A binder for this site on a Xanthobacteraceae flavin reductase has to satisfy several kinds of chemistry at once. Hydrophobic side chains lie among charged ones, and much of the surface is loop, with backbone amides and carbonyls that need new hydrogen-bond partners when water is displaced.

The target sequence is: MKRQSAAKIDTPFDPLALRRVLGRFATGVAVVTAEGGEAGMVGMTMSSFNSVSLDPPLVLFSVARSALSLPVLRGAQGYGISILGHHQEHVSNRFARPLEDKWSGVEVRRGESQVPLIEGALAHLECAPYACHEGGDHEVFIARVLRFSAADGGDPLIFFGGRYRALASGEAGHGQPSHASQGQRP

The starting design is a 92-residue minibinder: MSISLDEFLKEIYEEFEIENEQLRSAIRILILIAASNPDKFDKFYEEFRKELEKLKETKDIIKFLYGSWAIFEKLFPEITEIEFWMMIGNPK

Co-folded model of the target and the binder:
Amino acid sequence: MKRQSAAKIDTPFDPLALRRVLGRFATGVAVVTAEGGEAGMVGMTMSSFNSVSLDPPLVLFSVARSALSLPVLRGAQGYGISILGHHQEHVSNRFARPLEDKWSGVEVRRGESQVPLIEGALAHLECAPYACHEGGDHEVFIARVLRFSAADGGDPLIFFGGRYRALASGEAGHGQPSHASQGQRP
Amino acid sequence: MSISLDEFLKEIYEEFEIENEQLRSAIRILILIAASNPDKFDKFYEEFRKELEKLKETKDIIKFLYGSWAIFEKLFPEITEIEFWMMIGNPK
Repeated sequence: MKRQSAAKIDTPFDPLALRRVLGRFATGVAVVTAEGGEAGMVGMTMSSFNSVSLDPPLVLFSVARSALSLPVLRGAQGYGISILGHHQEHVSNRFARPLEDKWSGVEVRRGESQVPLIEGALAHLECAPYACHEGGDHEVFIARVLRFSAADGGDPLIFFGGRYRALASGEAGHGQPSHASQGQRP
Repeated sequence: MSISLDEFLKEIYEEFEIENEQLRSAIRILILIAASNPDKFDKFYEEFRKELEKLKETKDIIKFLYGSWAIFEKLFPEITEIEFWMMIGNPK
């Protein structure tokens, strides 16, 4: 086959170079989940979770347009968000990969809104759709927090430089107050 | 002489009968990354066409995505597997 002459494709910049720079911003890792009715449960690992607002209580996450779960997330009536602990690297890998069955062998509970929540996570949020915006090759979802809870302890799973990382040993606490375990919306 | 990414992708979508919008978006990102590395692009595309032919025959999107990872693993060793999957999303 003689297609090599088409290899000079115009590109405005190196996406991998940009990604290396963005990777200097350490994040946690979350699994965003939804109930898709006939499509069943969906779940996606992401490092794009962030806070937006306290009043109203809003969070965001972005989803690649290449994600087959995107149509289900667009139509979902609610989202679960499970913020992963350091011991849950295997959960992160499972929900990042394209698998036919991500859910067998995963301990899940259902929130009041019936969204799946991953057991053993450091924190859970149940959310309702609030807004969705185009973001180039992603869509940005803003979600209203309805309920939340946090575990009493544990270290987060960290994503930095395109790799999983951990908090440094021996000095885990800066003496931060424990989270209020506020599980009920007002 | 150069060609736009959109023009290049149009030929791929037509030749391999790619109609699924999520799959088109995945192919776009993979081509963009590879094309931004000209020294690797020809070898990438030779192998990628083989995966596109398999996709056309089987319609197995998951095998196609893992085949694409196998190409990237060889040619872009600086990319971790988790980083690859996060870049293209969970396209199931």

All structures and binding outcomes described here come from computational prediction, not measurement.

At the start, the binder gathers Ile3, Leu5, Phe8, Ala35 and Phe41 around target Ile9, and its second helix covers target Pro15 and Leu16. Its fourth and fifth helices meet target Pro98, and its C-terminal tail runs beside target Leu68. Each mutant is compared with the parent, the best design so far, and its edits are kept only if it improves on that parent.

N90S shortens a polar side chain in the tail, and the predicted effect is neutral. Like the asparagine, Ser90 hydrogen-bonds to target Lys102 and the Phe95 backbone. It gives up target Gly43, Met44 and Leu68 but adds a bond to the Arg97 backbone, which may compensate.

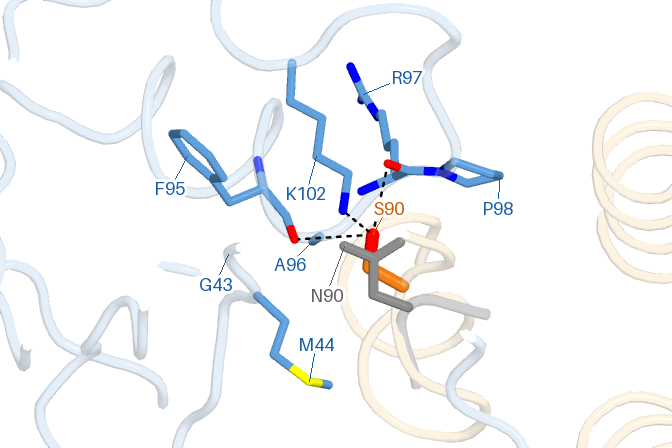
N90S, with the old side chain gray, the new one orange and target residues, including Phe95, Arg97 and Lys102, blue. Only one of the repeated predictions is pictured each time, with dashes for its possible hydrogen bonds; the text follows the consensus of the predictions, so the two can differ.

For I3Y/I62L/E83H, the predicted effect is negative. Tyr3 keeps the N-terminal backbone pairing with target Lys8 and Asp10 but packs against Ala7 instead of Ile9. Leu62, in helix 4, still covers target Pro98. In helix 5, His83 replaces a salt bridge to target Arg19 with a hydrogen bond and packing. Losing either the hydrophobic contact or the charge pair could be responsible.

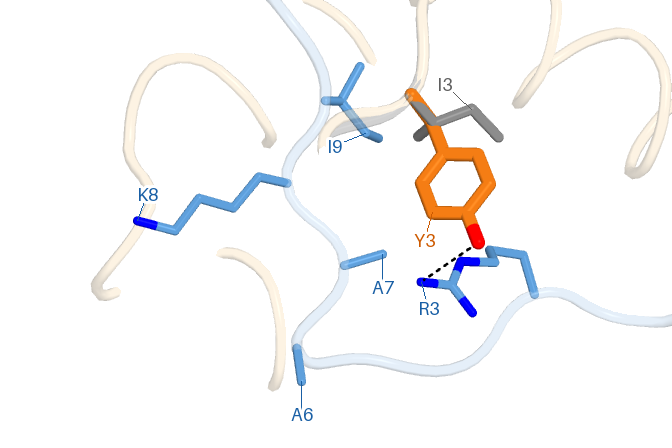
I3Y beside target Ala7, Lys8 and Ile9.

A35Q/E83H/M86G also has a negative predicted effect. Gln35, in helix 2, meets target Ile9 as the alanine does, but His83 hardly reaches target Arg19, and Gly86 has no side chain to lay against target Phe159. Glycine may also destabilize helix 5, though the individual costs cannot be separated.

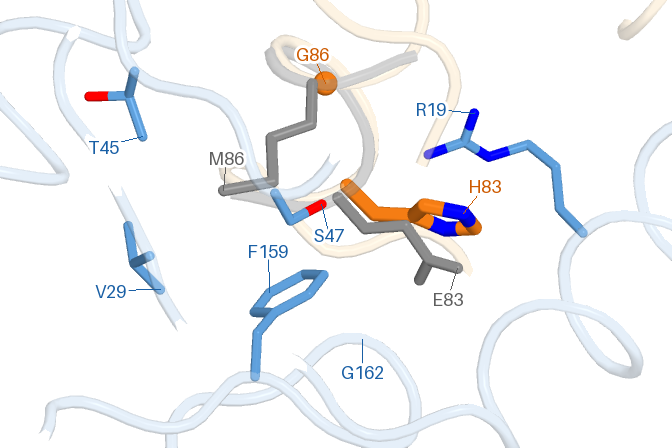
E83H and M86G with target Arg19, Phe159 and Gly162.

The predicted effect of I29V/E78L is neutral. The smaller Val29, in helix 2, only grazes target Asp137, a charged residue that offers a hydrocarbon little anyway. Binder loop position 78 goes from a marginal contact with target Leu16 to no steady contact, so there is probably little to lose at either position.

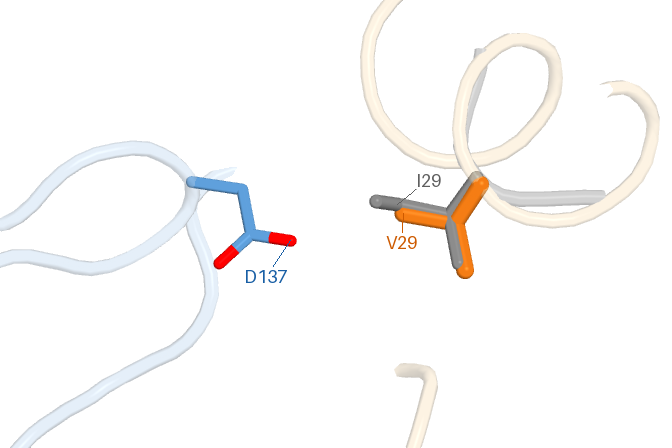
I29V next to target Asp137.

A26Q lengthens a side chain in helix 2, and its predicted effect is negative. Where the alanine only brushes target Ser66, Gln26 packs against it and bonds to its backbone. However, binder Ser2, Ser25 and Ile29 lose contacts with target Asp10, Arg65 and Asp137, respectively. Making room for the new bond may disturb the fit elsewhere.

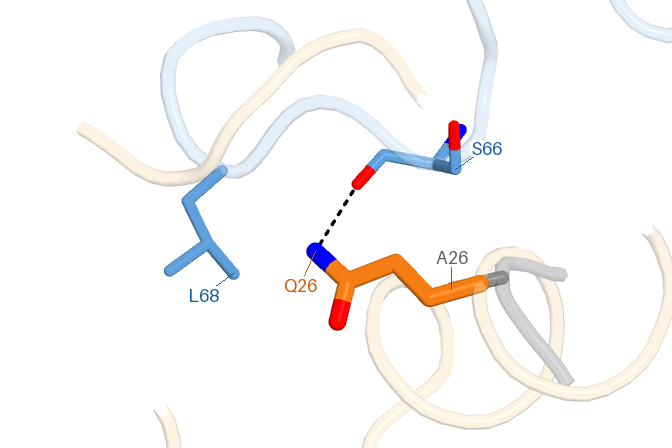
A26Q with target Ser66 and Leu68.

With S2N/I33V, the prediction is essentially unchanged. Asn2 preserves the serine's hydrogen bond to target Asp10, and Val33, in helix 2, still covers target Pro15 and Leu16. Both edits conserve the local chemistry, which likely explains the tolerance.

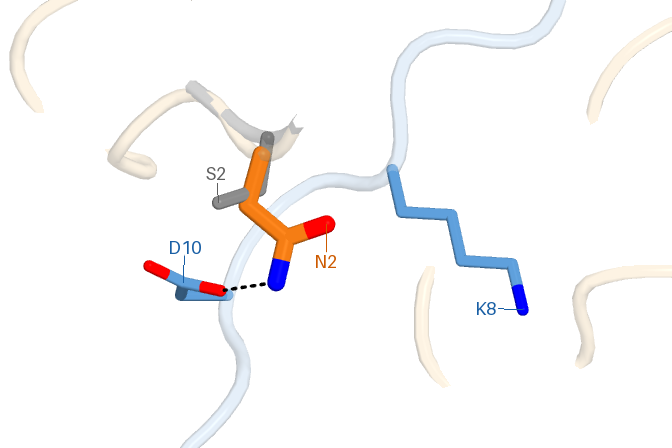
S2N beside target Lys8 and Asp10.

N90E puts a charge in the tail, with a neutral predicted effect. Glu90 loses the asparagine's whole hydrogen-bond network and only skims target Thr45. The contacts do not explain why this costs so little, but together with N90S it suggests that the asparagine is dispensable.

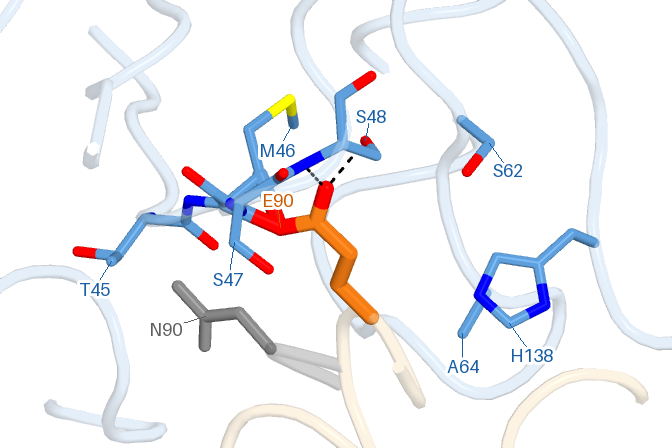
N90E near target Thr45, Met46 and Ser47, with the old binder laid onto the new pose.

The mutant F8L/I33M/F41W is likewise neutral in prediction. Leu8 in helix 1 and Trp41 in helix 3 both stay against target Ile9, while Met33 keeps target Leu16 and lets go of Pro15. These patches seem to accept hydrophobic side chains of different sizes.

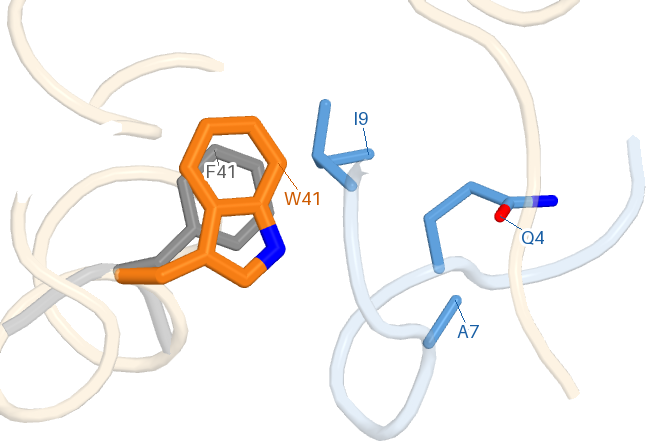
F41W with target Gln4, Ala7 and Ile9.

P91G replaces the tail's proline, and the predicted effect is positive. The proline's backbone bond to target Leu68 gives way to bonds from the Gly91 backbone to target Ser69 and Lys102. Glycine has an amide hydrogen and a conformational freedom that proline lacks, which may let the tail settle more comfortably. This mutant becomes the parent.

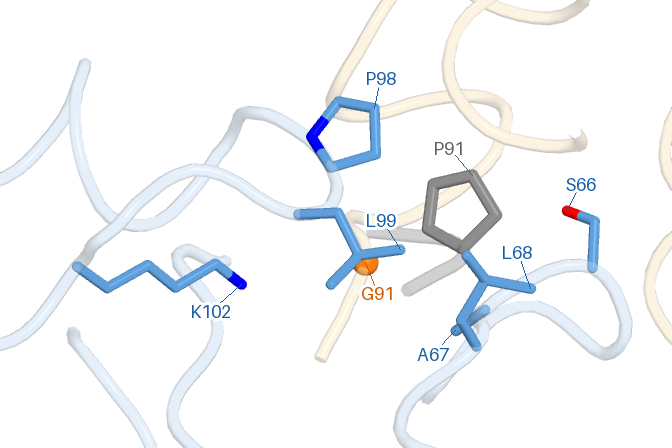
P91G among target Leu68, Pro98 and Lys102.

On that background, R49Y/N90G has a positive predicted effect. In helix 3, the parent's Arg49 has no steady partner, whereas Tyr49 rests against target Met1 and bonds to its backbone. An uncharged ring plausibly suits the target's basic N-terminus better.

The tail also rearranges, trading the asparagine's network for backbone bonds from binder Gly90, Gly91 and Lys92 to target Ala64, Ser47 and Arg19, respectively. Either edit could drive the gain, and both pass into the new parent.

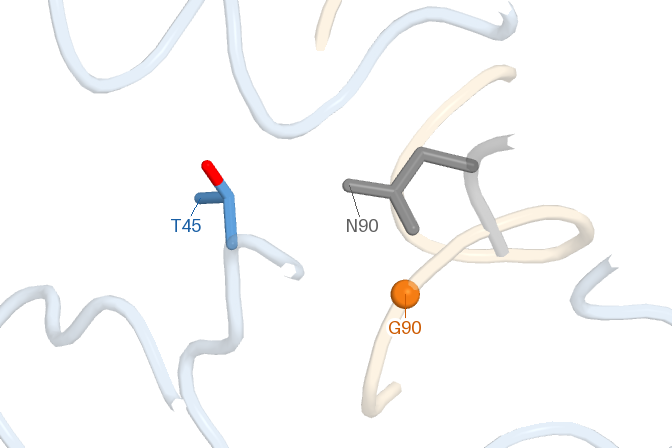
N90G near target Thr45, with the old binder laid onto the new pose.

For A26Y/W85V, the predicted effect is negative. Tyr26, like the alanine, scarcely meets target Ser66. In helix 5, the parent's Trp85 spreads across target Ala96, Arg97 and Pro98, but Val85 reaches only Ala96, and several backbone bonds in and near the tail disappear. Loss of the broad ring is a plausible cause, although added bulk at position 26 may contribute.

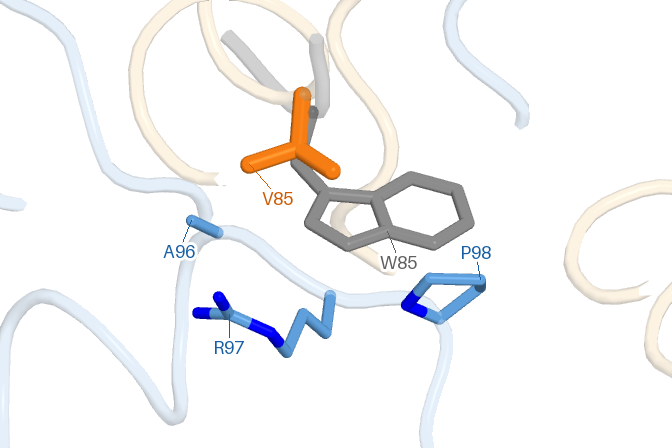
W85V against target Ala96, Arg97 and Pro98.

I88L, near the end of helix 5, makes no appreciable predicted difference. Both residues bond to target Ser66 and Ala67 through their backbone, so side-chain branching probably matters little. The bonds from binder Gly90 and Gly91 to target Ala64 and Ser47 drop out without evident cost.

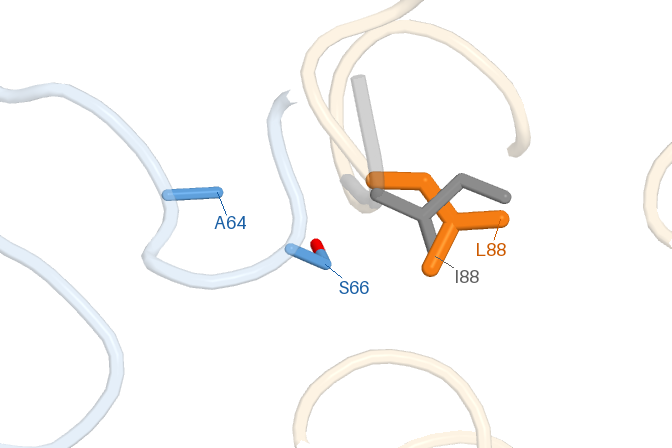
I88L beside target Ala64 and Ser66.

The predicted effect of F8I/Y49R/M87Y is negative. Ile8 retains target Ile9, and Tyr87, in helix 5, lies against target Arg19 as the methionine does. Restoring Arg49 removes the contacts with target Met1 and puts a positive charge near target Lys2. Repulsion is a reasonable suspect, but it is not isolated, and helix 2 contacts shift too.

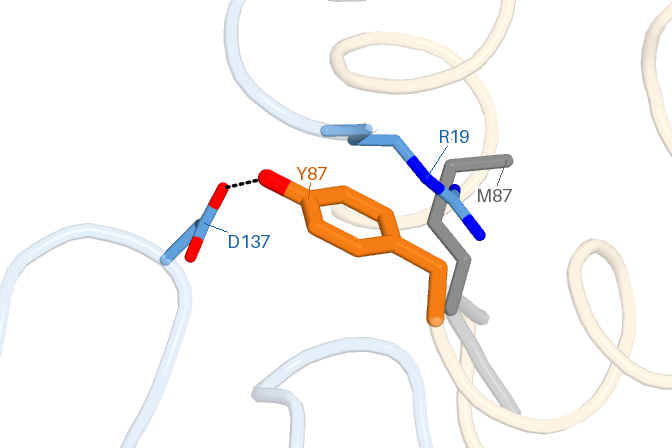
M87Y with target Arg19 and Asp137.

L32Y/Y45L comes out neutral in prediction. In helix 2, Tyr32 keeps the packing against target Thr11 and Pro15 and adds a bond to the Phe13 backbone. In helix 3, Leu45 loses the tyrosine's contact with target Met1. The changes may cancel, or both may be minor.

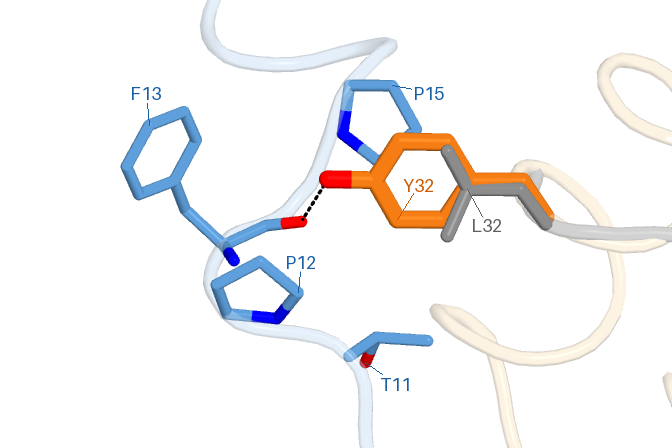
L32Y among target Thr11, Phe13 and Pro15.

Y45W/I88L has a neutral predicted effect as well. Trp45 leaves target Met1 and only brushes Arg3, while Leu88 again preserves its backbone bonds. Since both leucine and tryptophan are tolerated at binder position 45, its contact with target Met1 appears inessential.

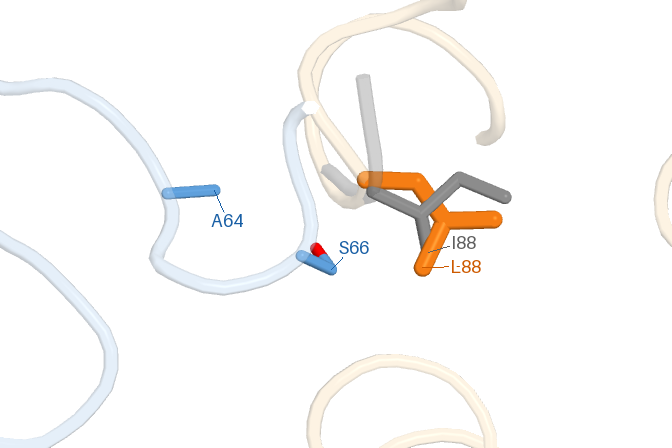
I88L in this double mutant, with target Ala64 and Ser66.

For I88L/G89N/K92M, the predicted effect is positive. Leu88 bonds as before. Where Gly89 has only glancing contacts, Asn89 hydrogen-bonds to the backbones of target Leu68 and Ala96 and packs against Pro98, bridging separate stretches of the target. Met92 keeps the lysine's backbone bonds to target Arg19 and His138, adds another to Ser47, and packs against Ser48 and His138.

Because I88L alone is neutral, the gain probably comes from the new amide, the uncharged terminal side chain or both. All three edits enter the parent.

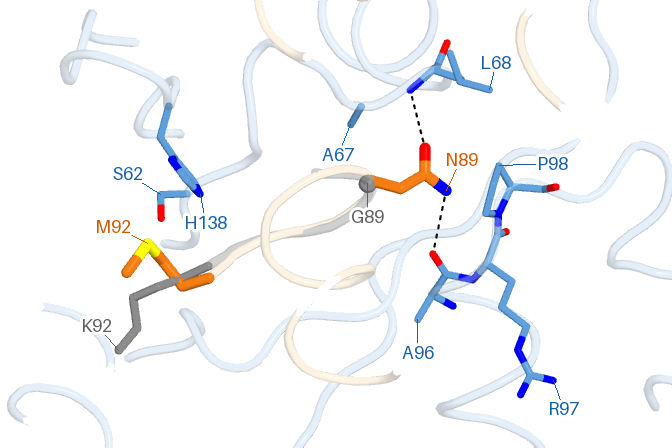
K92M and G89N with target Leu68, Ala96, Pro98 and His138.

F8Y/E78S leaves the prediction about level. Tyr8 keeps target Ile9 and also reaches Arg3, while binder Ile3 and Tyr49 lose their packing against those same residues. Ser78 is as marginal to target Arg20 as the glutamate. Contacts seem simply to be redistributed.

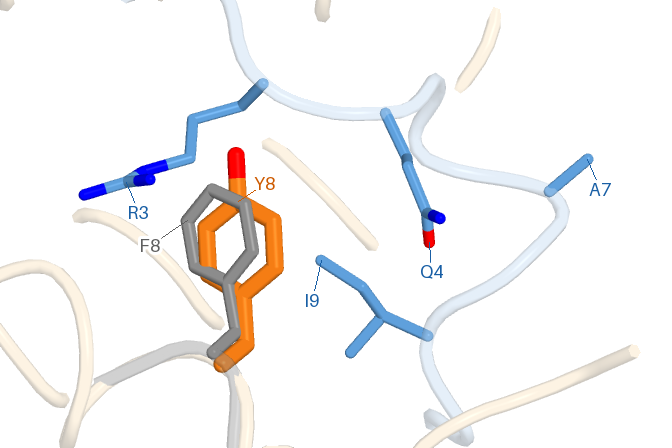
F8Y beside target Arg3 and Ile9.

Y49M/L65E/E83P gives a negative predicted effect. Met49 contacts target Met1, whereas this parent's tyrosine lies against target Arg3. In helix 4, Glu65 loses target Pro98 and places a charge against hydrophobic Leu68. Pro83 gains a backbone bond to target Arg19, but neighbouring binder Ile82 loses target Phe159 and Tyr164. A poorly solvated charge or a proline-distorted helix could each explain the result.

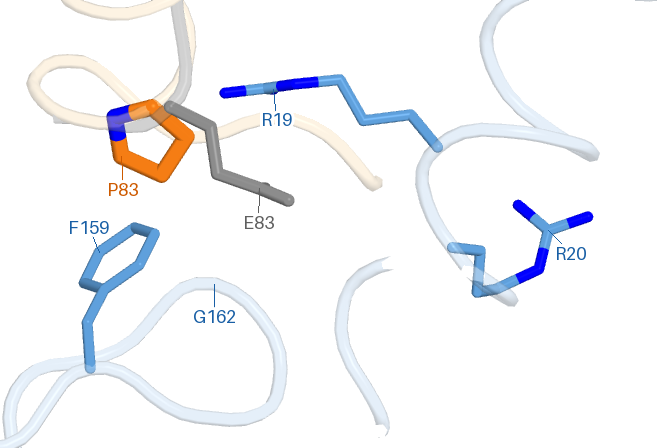
E83P with target Arg19, Phe159 and Gly162.

The best design overall carries R49Y/I88L/G89N/N90G/P91G/K92M. Relative to the start, the predicted effect is large and positive, and the interface is modelled with confidence.

Its sequence is: MSISLDEFLKEIYEEFEIENEQLRSAIRILILIAASNPDKFDKFYEEFYKELEKLKETKDIIKFLYGSWAIFEKLFPEITEIEFWMMLNGGM

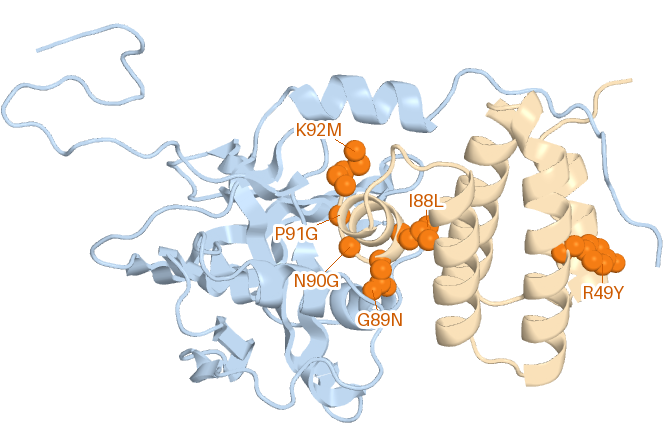
The whole final complex, with the target pale blue, the binder pale orange and side chains that differ from the start as orange spheres.

Against this target, the predictions favor a hydrophobic framework joined to an adaptable tail. Binder positions 3, 5, 8, 35 and 41 surround target Ile9, and positions 32 and 33 cover the patch at target Pro15 and Leu16, with some freedom in side-chain size. Binder Ile62, Leu65, Tyr66 and the broad ring of Trp85 cover target Pro98, while binder Ile82 and Met86 meet target Phe159.

Every improvement includes an edit within binder positions 89 to 92. The favored combination is a hydrogen-bonding amide at 89, glycines at 90 and 91 that pair with the target backbone, and methionine at 92, along with tyrosine at 49 facing the target's basic N-terminus.

The predictions disfavor glutamine in place of the binder's small Ala26. With less certainty, because these edits come in combinations, they also argue against arginine at 49, a charge at 65, histidine or proline in place of Glu83, and shrinking Trp85 or Met86.